Designing a minibinder against an expansin module family protein from Clavicipitaceae

Target sequence: MLTIAKALAAVMALTLTANAAPTPETENMNELDARDNGDFTWYHTGLGACGWTNHNGELVAAVGHALYDRTRPCGRRIRAHHRGKSIVVTVVDRCEGCKDNDVDFTPEGFKRLVGSLGPGRVRGTWEFI

Starting binder sequence: MKKTMTIDDFSFTFDGGEYFFEYNGKFMRLNERGHPDVKEAMEKDDPEKLRELAKEYIEIIEQ

The predicted pose of the binder on its target:
């Protein structure tokens, strides 16, 4: 009779402490997003800093001015990621108002990655390929 | 430095070496090198040319 009562109390104590697990995915994703995330925008293109004339229907982009000057990335390709989608674009221009992690796409590039021009500015990551 | 021309319900701004088109609360960057027509129209204070150019930009910014 007394053995059953002791077992029930122990089970209740273990159950209450098992549900406080943290969400390490969220913290890891926030750290990676903060380190690699940049602003993705779009612009009306034309003659760019690389010396080519490009059009709004092309899959090309501008990168931030400091990164451009440091790496001379004309003609290099990048893969950009947003909400589980990706696109490959060619660097053709220098964005004076952009930071190192930012990318300024043609309207077509932004629409393909994001779904529409309406958001104007979204968060994403990218890498040279 | 910064110069803004507001015409009808849109505006063009030169700021920091770049041009911006604003309509209906939305902004679109126009890289300076690629938009000599915007540059000329703003330097000459030519609102009629800016209205003509704005037709395309309004259609794009609303997509």
């Amino acid at each position: 009779m007394l053995t059953i009562a002791k077992a029930l109390a122990a089970v209740m104590a273990l159950t209450l402490t098992a549900n406080a697990a943290p969400t390490p995915e969220t913290e890891n994703m926030n750290e990676l997003d903060a380190r690699d995330n940049g602003d993705f925008t779009w612009y009306h293109t034309g003659l760019g800093a690389c010396g080519w004339t490009n059009h709004n229907g092309e899959l090309v982009a501008a990168v931030g001015h400091a990164l451009y000057d440091r790496t001379r990335p004309c003609g290099r390709r990048i893969r950009a990621h947003h909400r589980g989608k990706s696109i490959v674009v060619t660097v053709v221009d220098r964005c004076e108002g952009c930071k190192d992690n930012d990318v300024d796409f043609t309207p077509e590039g932004f629409k393909r990655l994001v779904g529409s021009l309406g958001p104007g500015r979204v968060r994403g990551t990218w890498e040279f390929i | 430095m910064k110069k803004t021309m507001t015409i009808d319900d849109f505006s063009f701004t030169f700021d920091g070496g770049e041009y911006f088109f604003e309509y209906n609360g939305k902004f679109m960057r126009l890289n300076e090198r690629g938009h000599p027509d915007v540059k000329e129209a703003m330097e000459k204070d030519d609102p009629e040319k800016l209205r003509e150019l704005a037709k395309e930009y309004i259609e794009i910014i609303e997509q």

All structures and binding outcomes here are computed predictions, not measurements.

1. Problem: The starting design is the first reference. Binder Glu18, on a strand, rests against target Glu96 and hydrogen-bonds to the backbone of Glu96 and Gly97. What does E18R do? Solution: The modelled interface deteriorates sharply, and the edit is dropped. No reliable binding arrangement emerges, perhaps because arginine cannot accept hydrogen bonds as glutamate does.

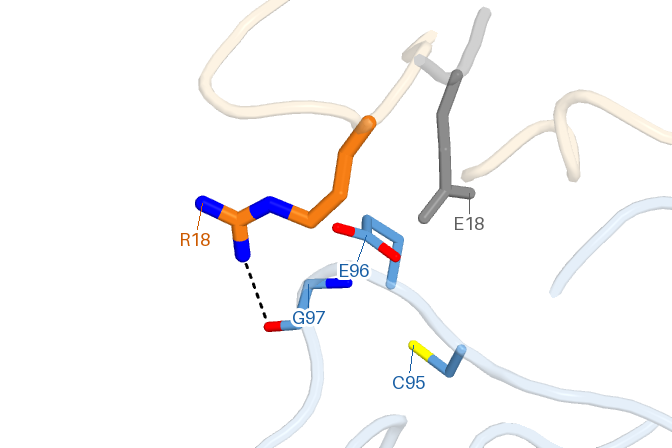
E18R near target Cys95, Glu96 and Gly97, with the old side chain gray, the new one orange and target residues blue. Here and below, any dashes link polar atoms that lie close in one sampled model; the discussion ignores those that don't recur across predictions.

2. Problem: Binder loop residue Arg33 lies along target Leu47, Gly48 and Ala49. How does R33E fare? Solution: It causes a large deterioration of the modelled interface. Glu33 touches only Leu47, suggesting that arginine's length helps cover this target loop.

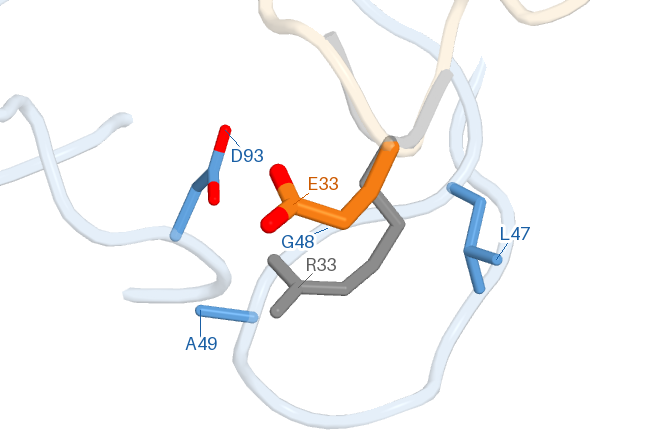
R33E beside target Leu47, Gly48, Ala49 and Asp93.

3. Problem: Binder strand residue Arg29 touches target Tyr43 and Cys95, pairs its backbone with His44 and forms a salt bridge with Asp104. What follows from E18L+R29K, which also replaces the binder glutamate at target Glu96 and Gly97? Solution: The modelled interface deteriorates greatly. Lys29 keeps all those partners except Cys95 and adds a hydrogen bond to target Thr41, but Leu18 makes no lasting contact. Binder Asn31 and Gly34 lose their hydrogen bonds to target Leu47, and Asn31 leaves Tyr43. Either edit could be responsible.

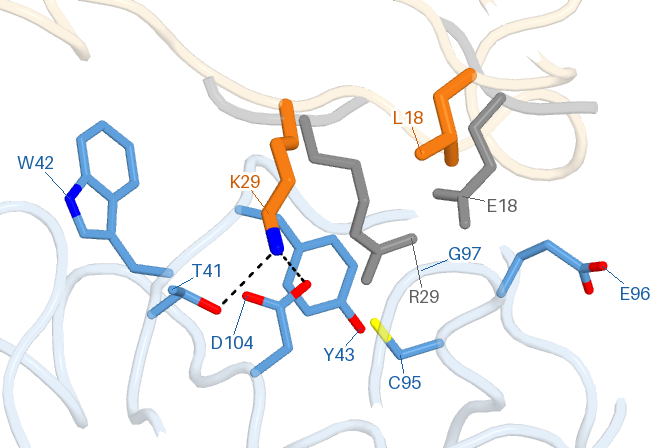
E18L+R29K with target Thr41, Tyr43, Cys95, Glu96 and Asp104.

4. Problem: Binder Arg29 pairs with target Asp104, while binder Leu30 leans on target His44. What is the effect of R29D+L30V? Solution: Together the edits make the modelled interface deteriorate severely. The binder cannot be placed with confidence. Repulsion between Asp29 and target Asp104 is plausible, though the valine may contribute.

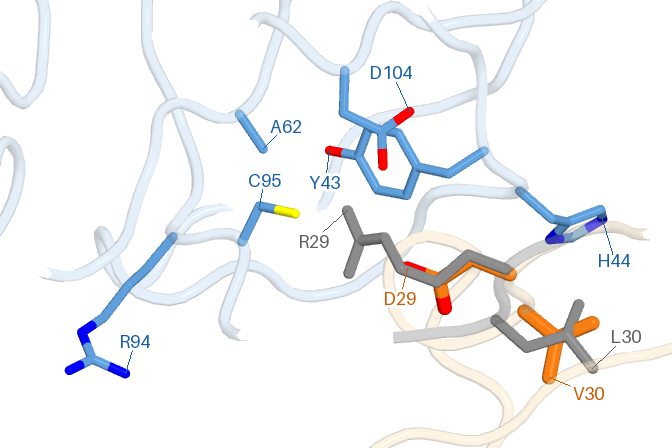
R29D+L30V overlaid on the reference pose, near target Tyr43, His44, Cys95 and Asp104.

5. Problem: Binder Ile60, on a helix, touches target Trp42, and binder Glu18 meets target Glu96 and Gly97. What does E18A+I60Y do? Solution: The modelled interface improves, and this design becomes the reference. Tyr60 contacts target Trp42, His44, Asn56 and Pro107, hydrogen-bonding to Asn56, while Ala18 has no stable partner. Binder His35 gains target Thr45, and binder Ile61 loses Trp42. The broad tyrosine ring is the likely benefit, but this step alone cannot separate the edits.

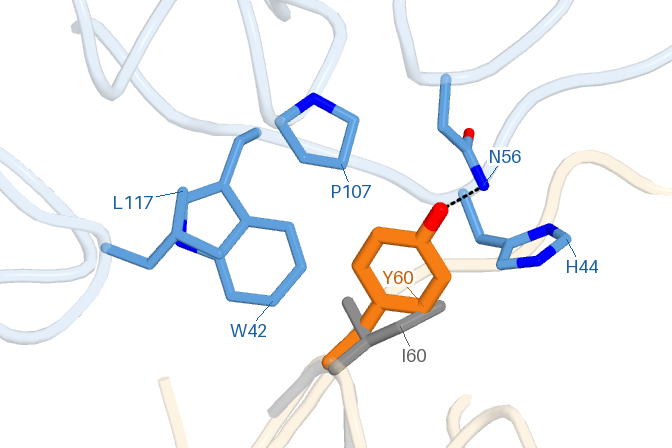
I60Y among target Trp42, His44, Asn56 and Pro107.

6. Problem: Binder Ala18 has no regular contact with the target. What happens with A18E? Solution: The modelled interface improves, giving a new reference. Glu18 again rests against target Glu96, although binder His35 loses target Thr45. Only I60Y now differs from the start, so the tyrosine accounts for the previous gain, made despite the alanine.

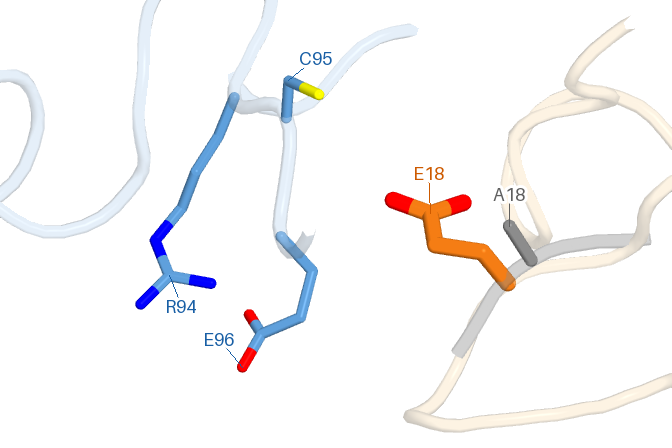
A18E beside target Arg94, Cys95 and Glu96.

7. Problem: Binder strand residue Phe20 makes no persistent target contact, whereas Arg29 engages target Tyr43, His44, Cys95 and Asp104. How does F20T+R29K compare? Solution: The modelled interface deteriorates steeply, leaving the binder's placement uncertain. Phe20 may support the binder's fold, or lysine may replace arginine poorly. R29K also appears in step 3, but neither step isolates it.

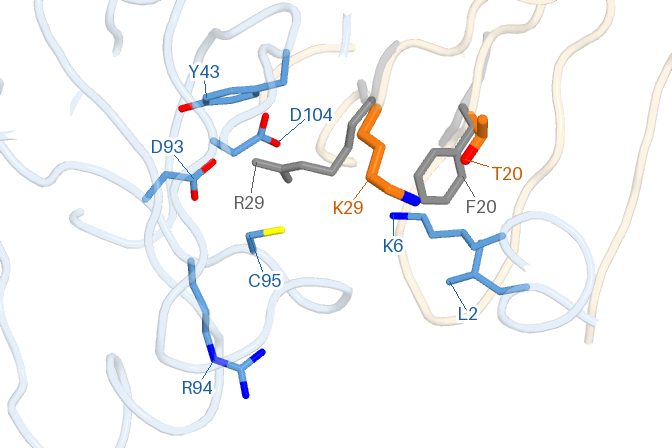
F20T+R29K overlaid on the reference pose, with target residues including Tyr43, Cys95 and Asp104.

8. Problem: Binder Gly16, in a loop, only grazes target Glu96. Does G16N matter? Solution: The modelled interface improves, and the edit joins the reference. Asn16 still only brushes Glu96, while binder His35 regains target Thr45. These contacts do not clearly explain the gain.

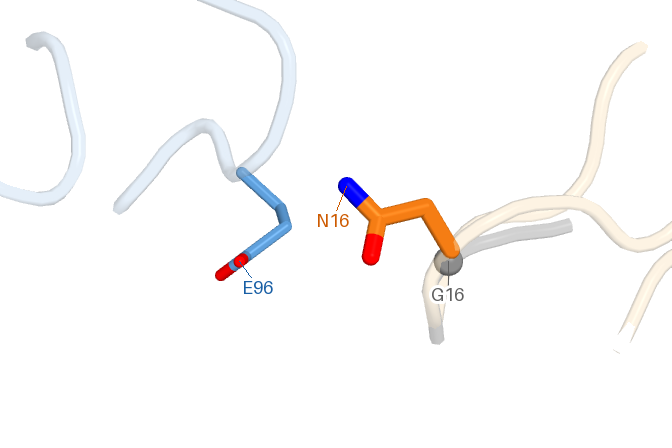
G16N near target Glu96.

9. Problem: The binder's terminal Gln63 hydrogen-bonds to target Lys111 and touches Leu117. What does Q63L bring? Solution: A large deterioration of the modelled interface follows. Leu63 still meets Leu117, but its nonpolar side chain cannot bond to Lys111, which is the probable cost.

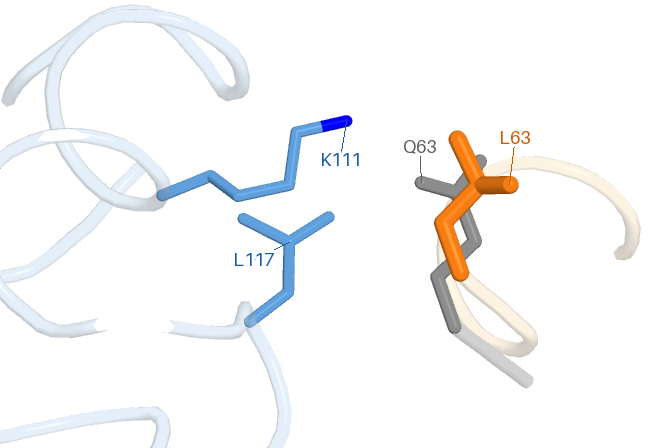
Q63L with target Lys111 and Leu117.

10. Problem: In the reference, binder Arg33 lies against target Leu47 and Ala49. How does R33Y fare? Solution: The modelled interface deteriorates sharply. Tyr33 reaches only Leu47, like glutamate in step 2. Since an acidic and an aromatic replacement both fall short, arginine's flexible reach or positive charge probably matters.

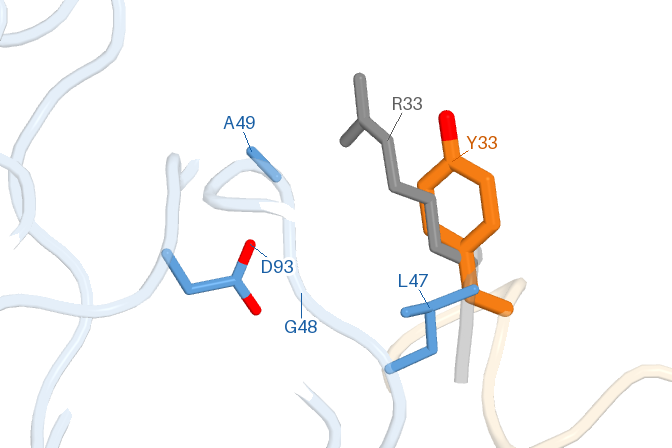
R33Y beside target Leu47, Gly48, Ala49 and Asp93.

11. Problem: Binder strand residue Met28 nestles against target Trp42 and His44. What does M28H do? Solution: With histidine, the modelled interface deteriorates greatly. No dependable complex is predicted. A rigid, polar ring may fit these target rings less well than flexible, nonpolar methionine.

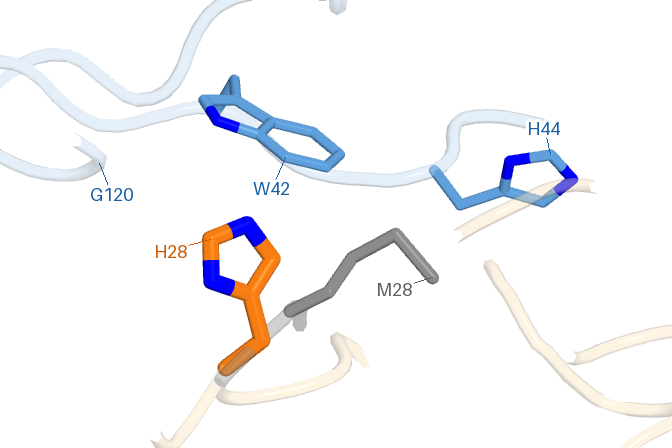
M28H near target Trp42, His44 and Gly120.

12. Problem: What if M28E instead replaces the binder methionine touching target Trp42 and His44? Solution: Again the modelled interface deteriorates severely, with no settled binding position. Glutamate is flexible but charged, so both replacements point to a need for nonpolar packing here.

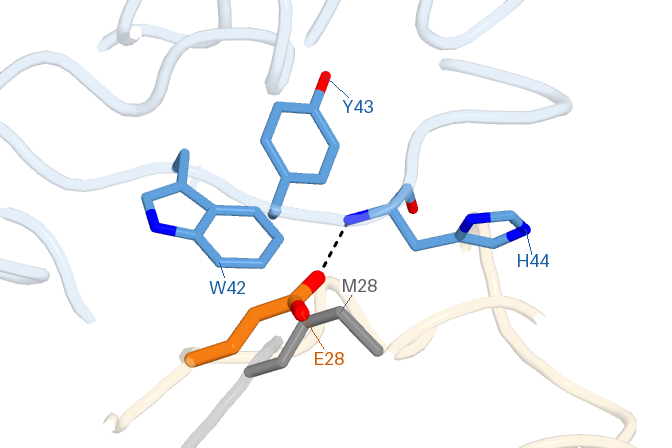
M28E near target Trp42, Tyr43 and His44.

13. Problem: Binder loop residue Gly34 shares a backbone hydrogen bond with target Leu47. What is the effect of G34S? Solution: The modelled interface deteriorates steeply. The prediction finds no convincing fit. Even a small side chain may crowd the target loop or disfavor a backbone shape that glycine allows.

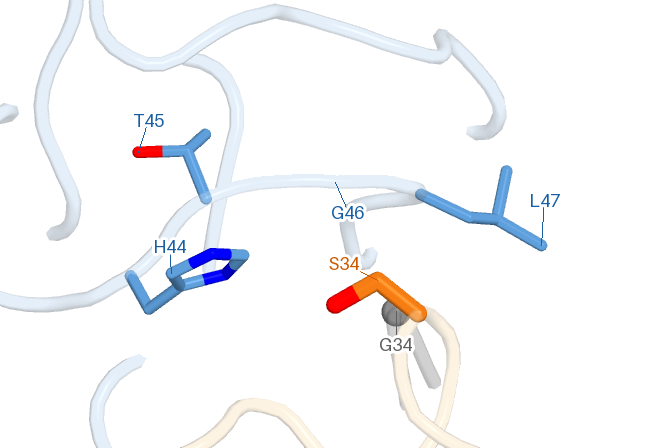
G34S beside target His44, Thr45, Gly46 and Leu47.

14. Problem: Binder Tyr60 spans target Trp42, His44, Asn56 and Pro107. How does Y60K compare? Solution: The edit makes the modelled interface deteriorate greatly. Lys60 retains only Pro107, and binder Gln63 loses target Leu117. Lysine, like the original isoleucine, lacks the ring and hydroxyl that seem to suit this patch.

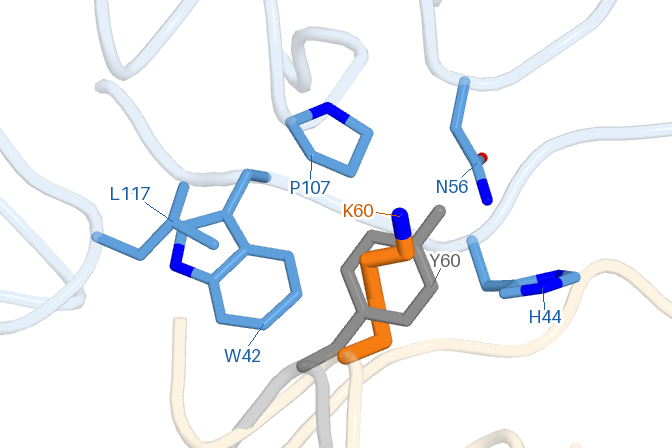
Y60K among target Trp42, His44, Asn56, Pro107 and Leu117.

15. Problem: Binder helix residue Tyr57 sits against target His44. What happens when Y57F removes its hydroxyl? Solution: The modelled interface deteriorates sharply. Yet Phe57 still touches His44, and binder Glu18 gains a hydrogen bond to the backbone of target Gly97. The contacts leave this result unexplained.

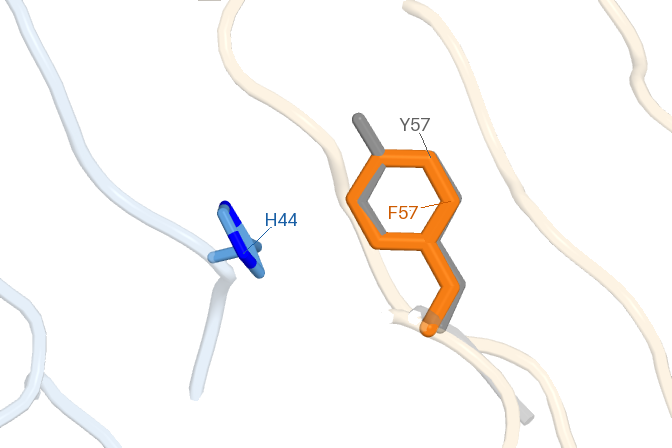
Y57F next to target His44.

16. Problem: Binder Glu18 touches target Glu96 and hydrogen-bonds to its backbone. What does E18V do? Solution: The modelled interface deteriorates by a wide margin. Val18, like leucine and alanine before it, holds no lasting contact. Glutamate's reach and hydrogen-bonding ability probably suit this site, despite the target's own acidic side chain there.

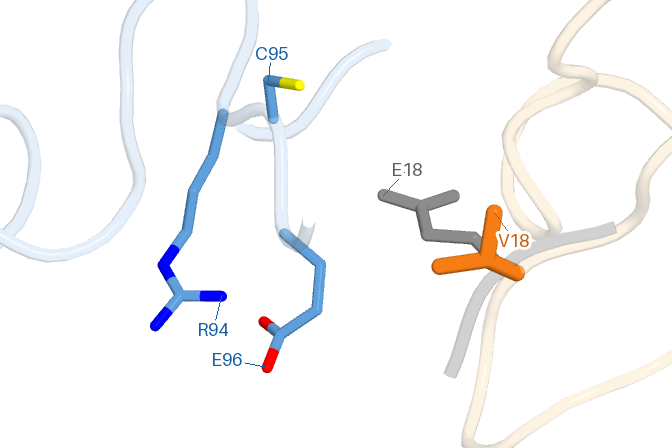
E18V beside target Arg94, Cys95 and Glu96.

The best design is the reference from step 8, carrying G16N+I60Y. Its modelled interface improves greatly on the start and is predicted with confidence.

Final binder sequence: MKKTMTIDDFSFTFDNGEYFFEYNGKFMRLNERGHPDVKEAMEKDDPEKLRELAKEYIEYIEQ

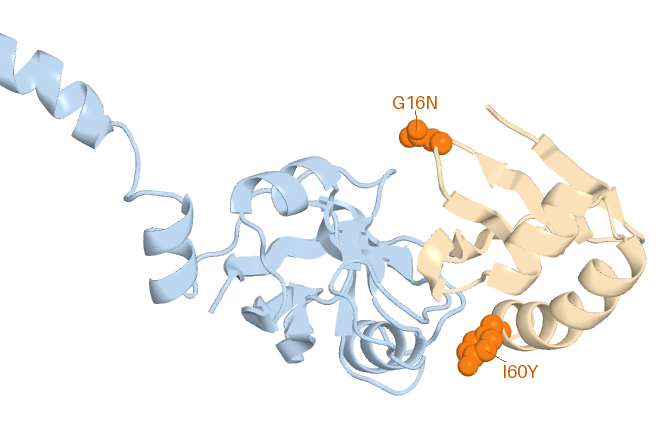
The whole final complex, with the target pale blue, the binder pale orange and the changed side chains, Asn16 and Tyr60, as orange spheres.

The predictions favor a binder that surrounds target Trp42 and His44. Nonpolar Met28 and aromatic Tyr60 on the binder touch both, and Tyr60 also reaches target Pro107 and hydrogen-bonds to Asn56. Binder position 57, beside His44, prefers tyrosine to phenylalanine. Binder Leu30, His35 and Glu56 also meet His44, while binder Arg29 pairs with target Asp104 and binder Asn31 bonds to target Leu47 and Asp93, though none of these is tested alone.

Around this center, the predictions favor binder Arg33 and Gly34 at the target's Leu47 loop, Glu18 at the backbone of target Glu96, and polar Gln63 by target Lys111. Binder Asn16 helps for unclear reasons. On the binder, they argue against polar or charged residues at 28, any side chain at 34, glutamate or tyrosine at 33, nonpolar residues or arginine at 18, lysine at 60, leucine at 63 and, less certainly, replacing Arg29.